# Nanobody recognition of an ArnR1-like winged helix-turn-helix protein

The target is an ArnR1-like winged helix-turn-helix domain-containing protein from candidate division MSBL1.

Target sequence: MARSRCEIVSDILETVKNENDCKKTTIIRLANLDWDMASKYLNDLDKDGFLESFEDESKGNEVFELSKKGKLLLKSLKKIRKICTIL

Starting nanobody, numbered sequentially along the chain: EVQLVESGGGLVQPGGSLRLSCVGSGRGVNNYSKGWYRQAPGQEPEFLARIYLSDRTVYADSVKGRFTISRDLAKSTVYLQMDYLKPEDTAVYYCNAYKKTLKLEAWGQGTQVTVSS

In silico complex, binder last:
Amino acid sequence: MARSRCEIVSDILETVKNENDCKKTTIIRLANLDWDMASKYLNDLDKDGFLESFEDESKGNEVFELSKKGKLLLKSLKKIRKICTIL
Amino acid sequence: EVQLVESGGGLVQPGGSLRLSCVGSGRGVNNYSKGWYRQAPGQEPEFLARIYLSDRTVYADSVKGRFTISRDLAKSTVYLQMDYLKPEDTAVYYCNAYKKTLKLEAWGQGTQVTVSS
């Protein structure tokens, strides 16, 4: 079964929350995405202010972190997912 | 477009304090990280502080412990509290809004801070 868009967003936000110095390749691997999916979701989530990318000074690699809005969204999505699991 | 307006600059004695404000407007202004820079005549702009969307902050070593960046999202306003001011803090202070993924950057017009006896 394919994941819903909300499940994919939840998996991305969870990965960014839990991983130090979270890179795009880490998100691809742990949220089970390909490059094109990751690019589209990350761009949309960044544009709307749920996460933010910046350059790691030591290596110049792009890293991601959750905004406060992104942390709130993740909490809501996890509550919904918990409810939907018991149905 | 994002627009930024600084205020709160002025003349202050050494050891004094000022709070600068940067009011943002425009679509998505609260989705940009905000920072403060300063520029003295004939010098390149110097980074001072930045607040990210997570509320994580970064400071230049030259101002750590004396300057504090904060924000009020409801007012779309970013602040720079400057304490223990020194004559070398004299400069024009600029607010900056930045979003790396969109290559978007906006600057305010600047506010003059003068620290003198």

All structures and outcomes here are computed, not measured, and real binding may differ.

## 1. L53K/S54G

In the binder's CDR2, L53 rests against target E52 and S67 and makes backbone hydrogen bonds to E52 and K68, while binder S54 hydrogen-bonds to target E65. The mutant scores far below the start, which remains the working design. No reliable binding arrangement emerges, and either substitution could be responsible.

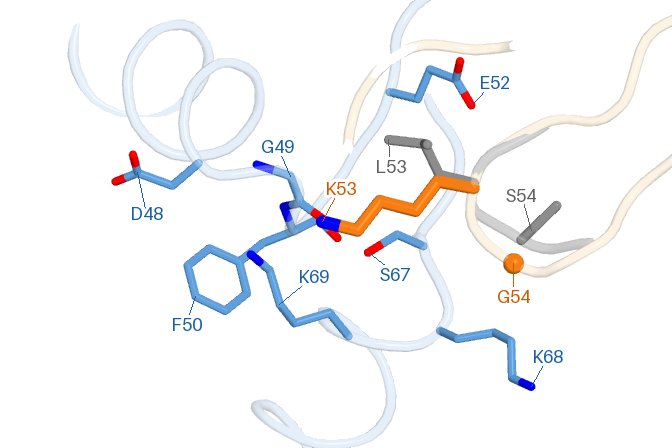
L53K/S54G is laid onto the earlier pose near target E52, S67 and K68, with old side chains gray, new ones orange and target residues blue. Only one of the repeated predictions is pictured each time, with dashes for its possible hydrogen bonds; some don't hold up in repeat predictions, and the text doesn't count them.

## 2. D55R

Binder D55, also in CDR2, forms a salt bridge with target K68. With arginine here, the modelled interface deteriorates. The new side chain still touches K68, but like charges now meet, which probably outweighs the contacts gained elsewhere.

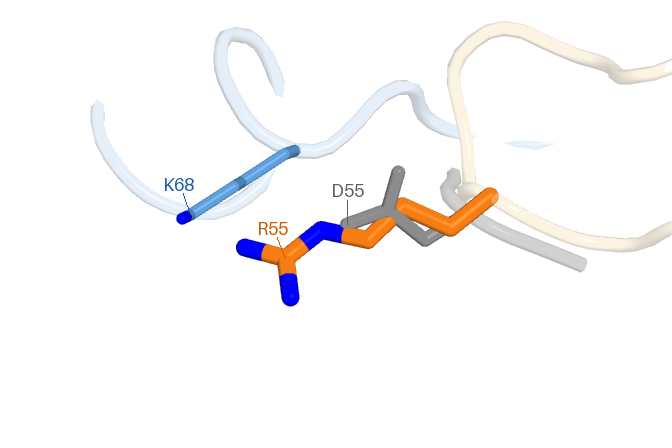
D55R is shown beside target K68.

## 3. D55E/R56K

Binder D55 and R56 pair with target K68 and E65, respectively. Although both charges are conserved, the mutant comes out behind in the prediction. Both salt bridges survive, but binder S54 loses its hydrogen bond to E65, suggesting that side-chain geometry matters as well as charge.

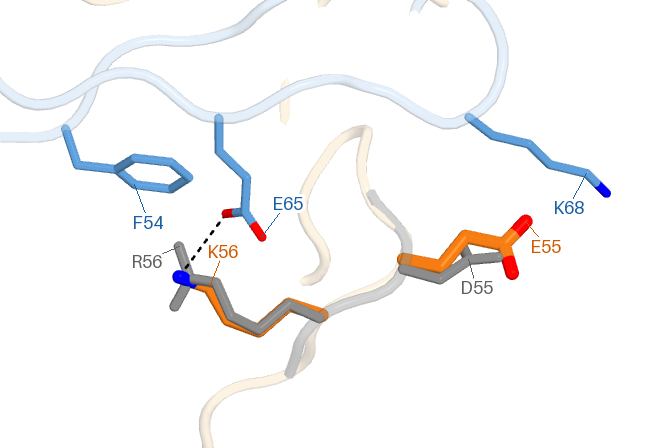
D55E/R56K is shown with target F54, E65 and K68.

## 4. K100M

K100, in the binder's CDR3, lies against target F54 and E55 without forming a salt bridge. Methionine improves the modelled interface greatly, and the mutant becomes the working design. M100 keeps both contacts and adds target S53 and E62, while binder N31 gains contact with target D48, and binder Y52 with target F54. Despite the nearby acids, an uncharged, hydrophobic side chain seems to fit this strand surface better.

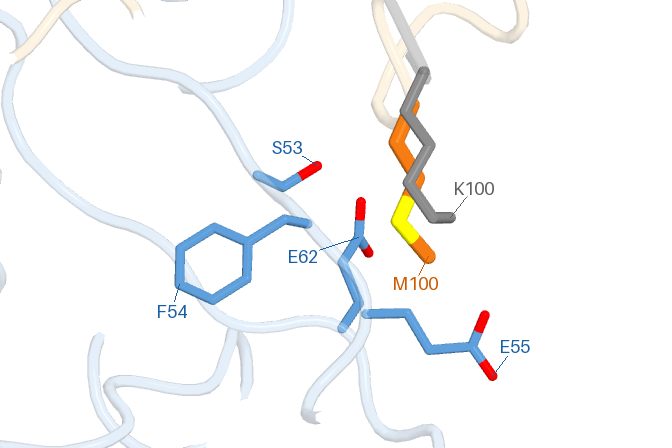
K100M is shown against target S53, F54, E55 and E62.

## 5. S33R/D55Y

Binder S33, in CDR1, only grazes target E52, whereas binder D55 pairs with target K68. This mutant scores far below the working design. R33 gains little contact, Y55 touches K68 without a salt bridge, and binder N31 loses target D48. The missing charge pair is a plausible cause, though the arginine may contribute.

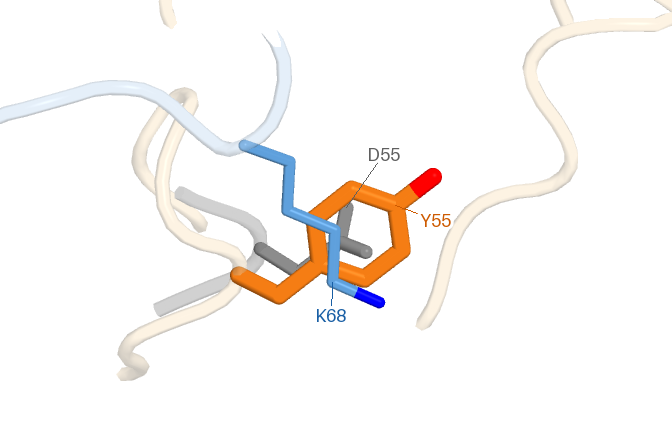
D55Y is shown next to target K68.

## 6. R56G

Binder R56 leans on target F54 and forms a salt bridge with E65. The mutant is expected to be a much weaker binder. Glycine makes no lasting contact, and binder N31 again loses target D48. Arginine probably serves twice here, covering an aromatic ring and pairing with an acid.

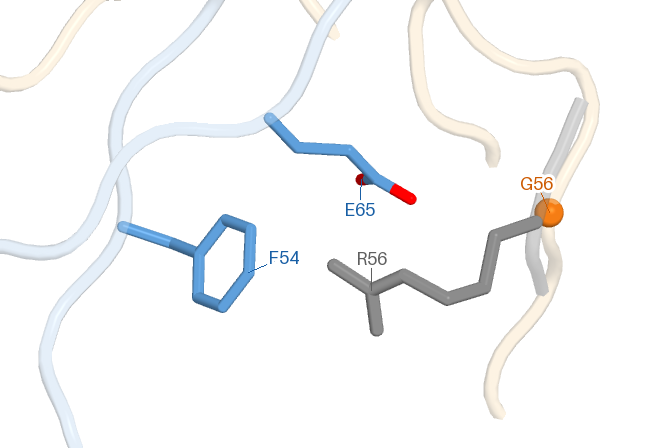
R56G is shown with target F54 and E65.

## 7. S33D

Binder S33 makes only glancing contact with target E52. Aspartate leaves the mutant far behind in the prediction. Its negative charge sits close to E52, and binder N31, L53 and R56 each lose a contact. Repulsion likely unsettles the neighborhood, so even a marginal position can constrain the design.

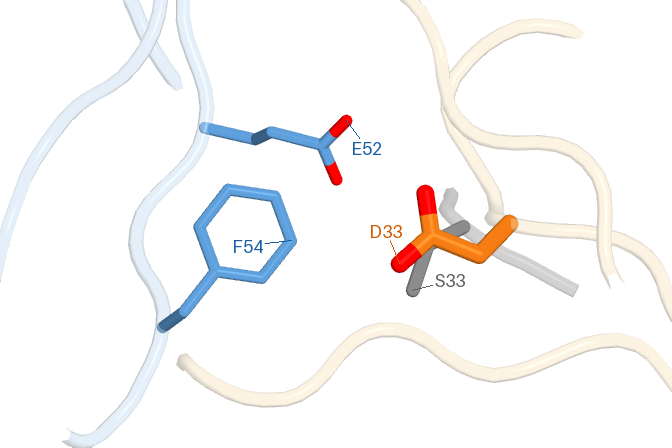
S33D is shown near target E52 and F54.

## 8. N31Q

In CDR1, binder N31 hydrogen-bonds to the backbone of target K47 and D48 and touches D48 and G49. With glutamine, the modelled interface deteriorates sharply. Only the G49 contact remains, and binder T101 loses its hydrogen bonds to target S53. The extra methylene probably carries the amide out of register with the backbone.

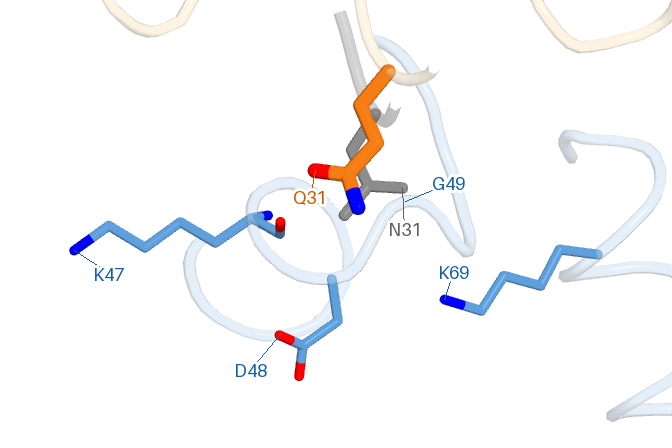
N31Q is shown beside target K47, D48, G49 and K69.

## 9. L53G

Binder L53 nestles among target G49, E52 and S67, with backbone hydrogen bonds to E52 and K68. The glycine mutant scores far below the working design and cannot be placed reliably on the target. Glycine could form the same backbone bonds, so leucine's shape and lower backbone flexibility are probably what hold them in position.

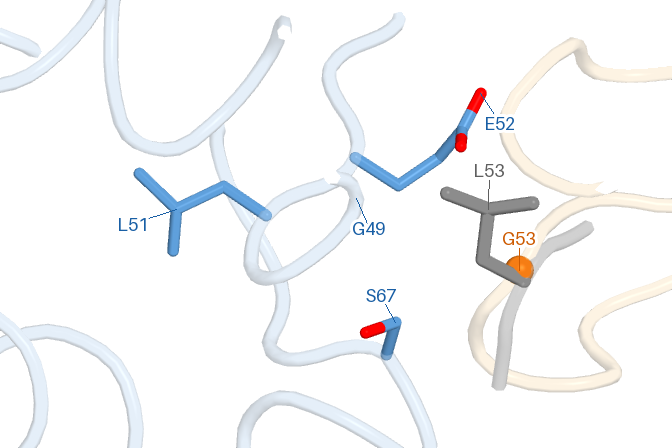
L53G is shown with target G49, L51, E52 and S67.

## 10. D55L/K99H

Binder D55 pairs with target K68, while K99 in CDR3 binds target D46 through a salt bridge and a hydrogen bond to its backbone. The mutant falls far behind in the prediction, and its placement is uncertain. Leucine is uncharged and histidine mostly neutral, so two charge pairs are probably forfeited together.

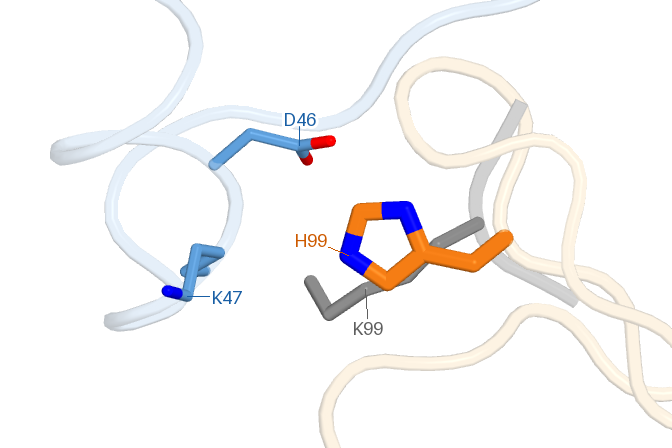
K99H is shown near target D46 and K47.

## 11. L53V/R56L

Binder L53 fits against target G49, E52 and S67, and binder R56 engages target F54 and E65. A much weaker binder is expected from these substitutions. The model finds no dependable pose. Valine has less reach and leucine cannot pair with E65, but their effects cannot be separated.

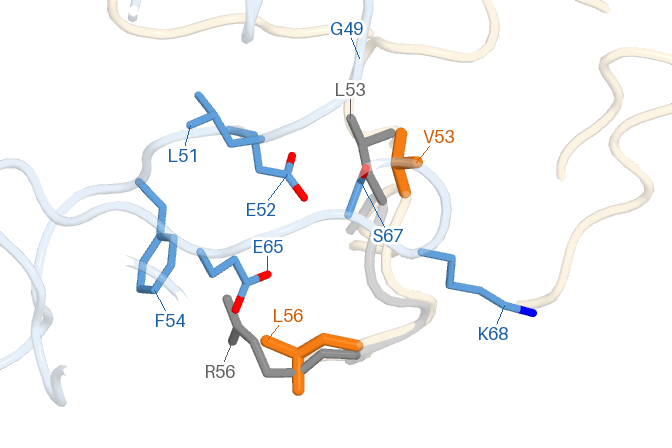
L53V/R56L is laid onto the earlier pose near target G49, E52, F54, E65 and S67.

## 12. S33G/M100R

Binder S33 brushes target E52, and binder M100 covers target S53, F54, E55 and E62. The mutant scores below the working design. G33 remains marginal, R100 loses E62 and forms no salt bridge, and binder T101 loses its hydrogen bond to target D46. This fits a preference for hydrophobic residues at 100, although the glycine may share responsibility.

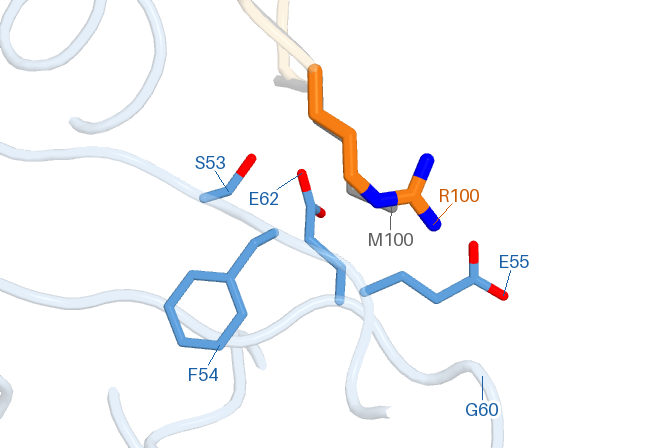
M100R is shown against target S53, F54, E55 and E62.

## 13. S33R/S54V

Binder S33 lies just within reach of target E52, and binder S54 hydrogen-bonds to target E65. The modelled interface deteriorates markedly. R33 still only skims E52. V54 touches target F54 and E65 and makes a backbone bond to E52, but the hydrogen bond to E65 disappears, as does binder L53's backbone bond to target K68. Either bulkier residue may displace CDR2.

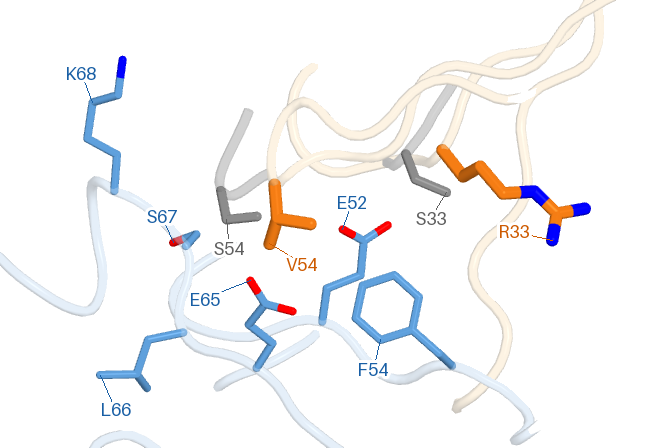
S33R/S54V is shown with target E52, F54, E65 and K68.

## 14. Y52H/L53Q

In CDR2, binder Y52 lies against target E52 and F54, beside binder L53 with its contacts to target G49, E52 and S67. The mutant comes out far behind in the prediction. Both new side chains hydrogen-bond to E52, but Q53 no longer touches G49, and binder N31 loses target D48. Added polar bonds apparently do not repay the loss of close fit.

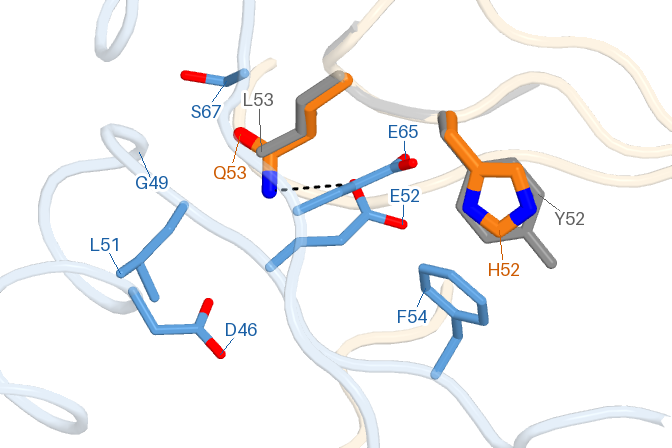
Y52H/L53Q is shown around target G49, E52, F54 and S67.

## 15. M100V/T101F

Binder M100 spans target S53, F54, E55 and E62, while binder T101 hydrogen-bonds to target D46, S53 and E62. The mutant scores above the working design and replaces it. V100 keeps all its predecessor's contacts except E55. F101 gives up the side-chain hydrogen bonds but keeps a backbone bond to S53 and settles against target L42, N43, D46 and F64. Filling this partly hydrophobic patch between helix and strand may explain the gain, though neither substitution is tested alone.

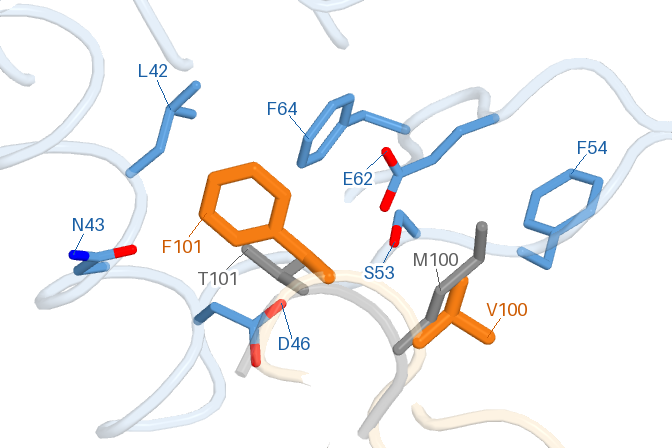
M100V/T101F is shown with target L42, N43, D46, F54, E62 and F64.

## 16. L53N/L102T

Binder L53 contacts target G49, E52 and S67, and L102 in CDR3 lies along target helix residues N43, D46 and K47. The mutant is expected to be a far weaker binder, with no trustworthy pose. Both substitutions make a leucine more polar, and lost nonpolar contact at either site could be the cause.

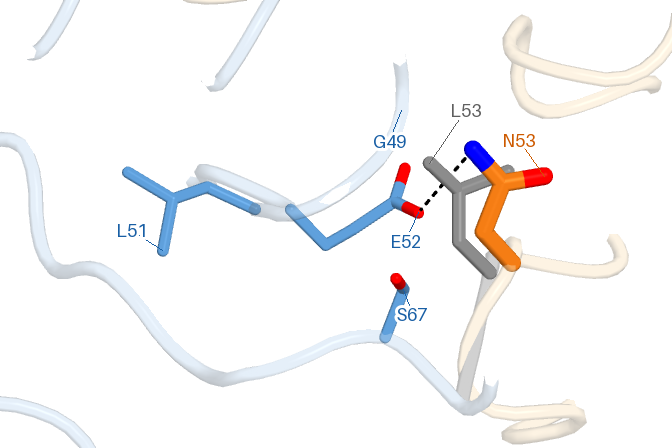
L53N is shown near target G49, L51, E52 and S67.

## 17. Y98L/F101Y

In CDR3, binder Y98 has no persistent target contact, while F101 sits against target L42, N43, D46 and F64. The modelled interface improves, and both substitutions are kept. Y101 retains these contacts and the backbone bond to target S53, and adds a hydrogen bond to target K24. That bond is a likely contributor, but L98, which also stays clear of the target, could act indirectly through loop shape.

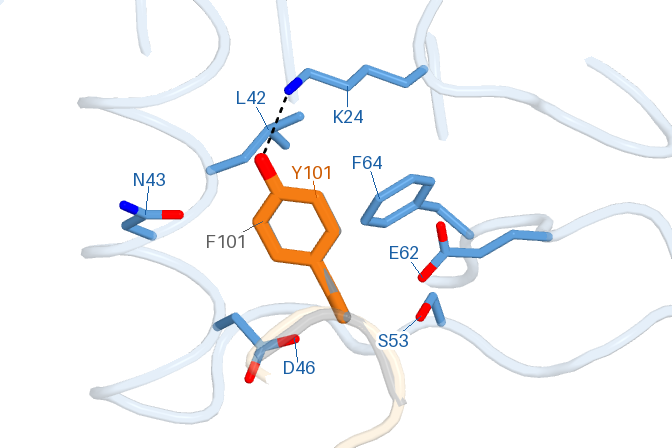
F101Y is shown with target K24, L42, N43, D46 and F64.

## What the target asks of a binder

The best design carries Y98L/K100V/T101Y relative to the start. It scores far above that start and has a confidently predicted interface.

Final sequence: EVQLVESGGGLVQPGGSLRLSCVGSGRGVNNYSKGWYRQAPGQEPEFLARIYLSDRTVYADSVKGRFTISRDLAKSTVYLQMDYLKPEDTAVYYCNALKVYLKLEAWGQGTQVTVSS

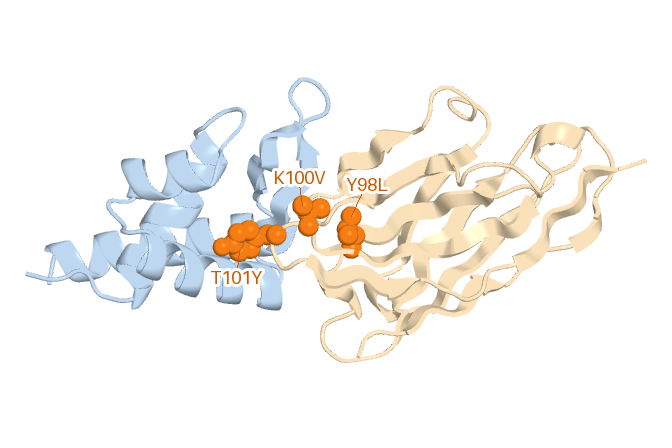
The final complex shows the target in pale blue, the binder in pale orange and the changed side chains as orange spheres.

In CDR1 and CDR2, the predictions favor a precise fit. Binder N31 supplies a short amide for the target backbone at K47 and D48, and Y52 an aromatic ring against target E52 and F54. Binder L53 appears to anchor the loop, since every mutant altering it falls far behind. Binder S54 and R56 offer a hydroxyl and a positive charge to target E65, while D55 offers a negative charge to target K68.

In CDR3, the predictions favor a hydrophobic residue at binder position 100 against target F54, and an aromatic ring at 101 against target L42 and F64, with tyrosine also reaching K24. Binder K99 and L102 complete the contact with the helix around target D46.

The predictions argue against placing like charges beside target E52 or K68, lengthening binder N31, or stripping the side chain from binder L53 or R56. They also lean against a basic residue at binder position 100, a bulky one at 33, and trading close nonpolar contact for extra hydrogen bonds.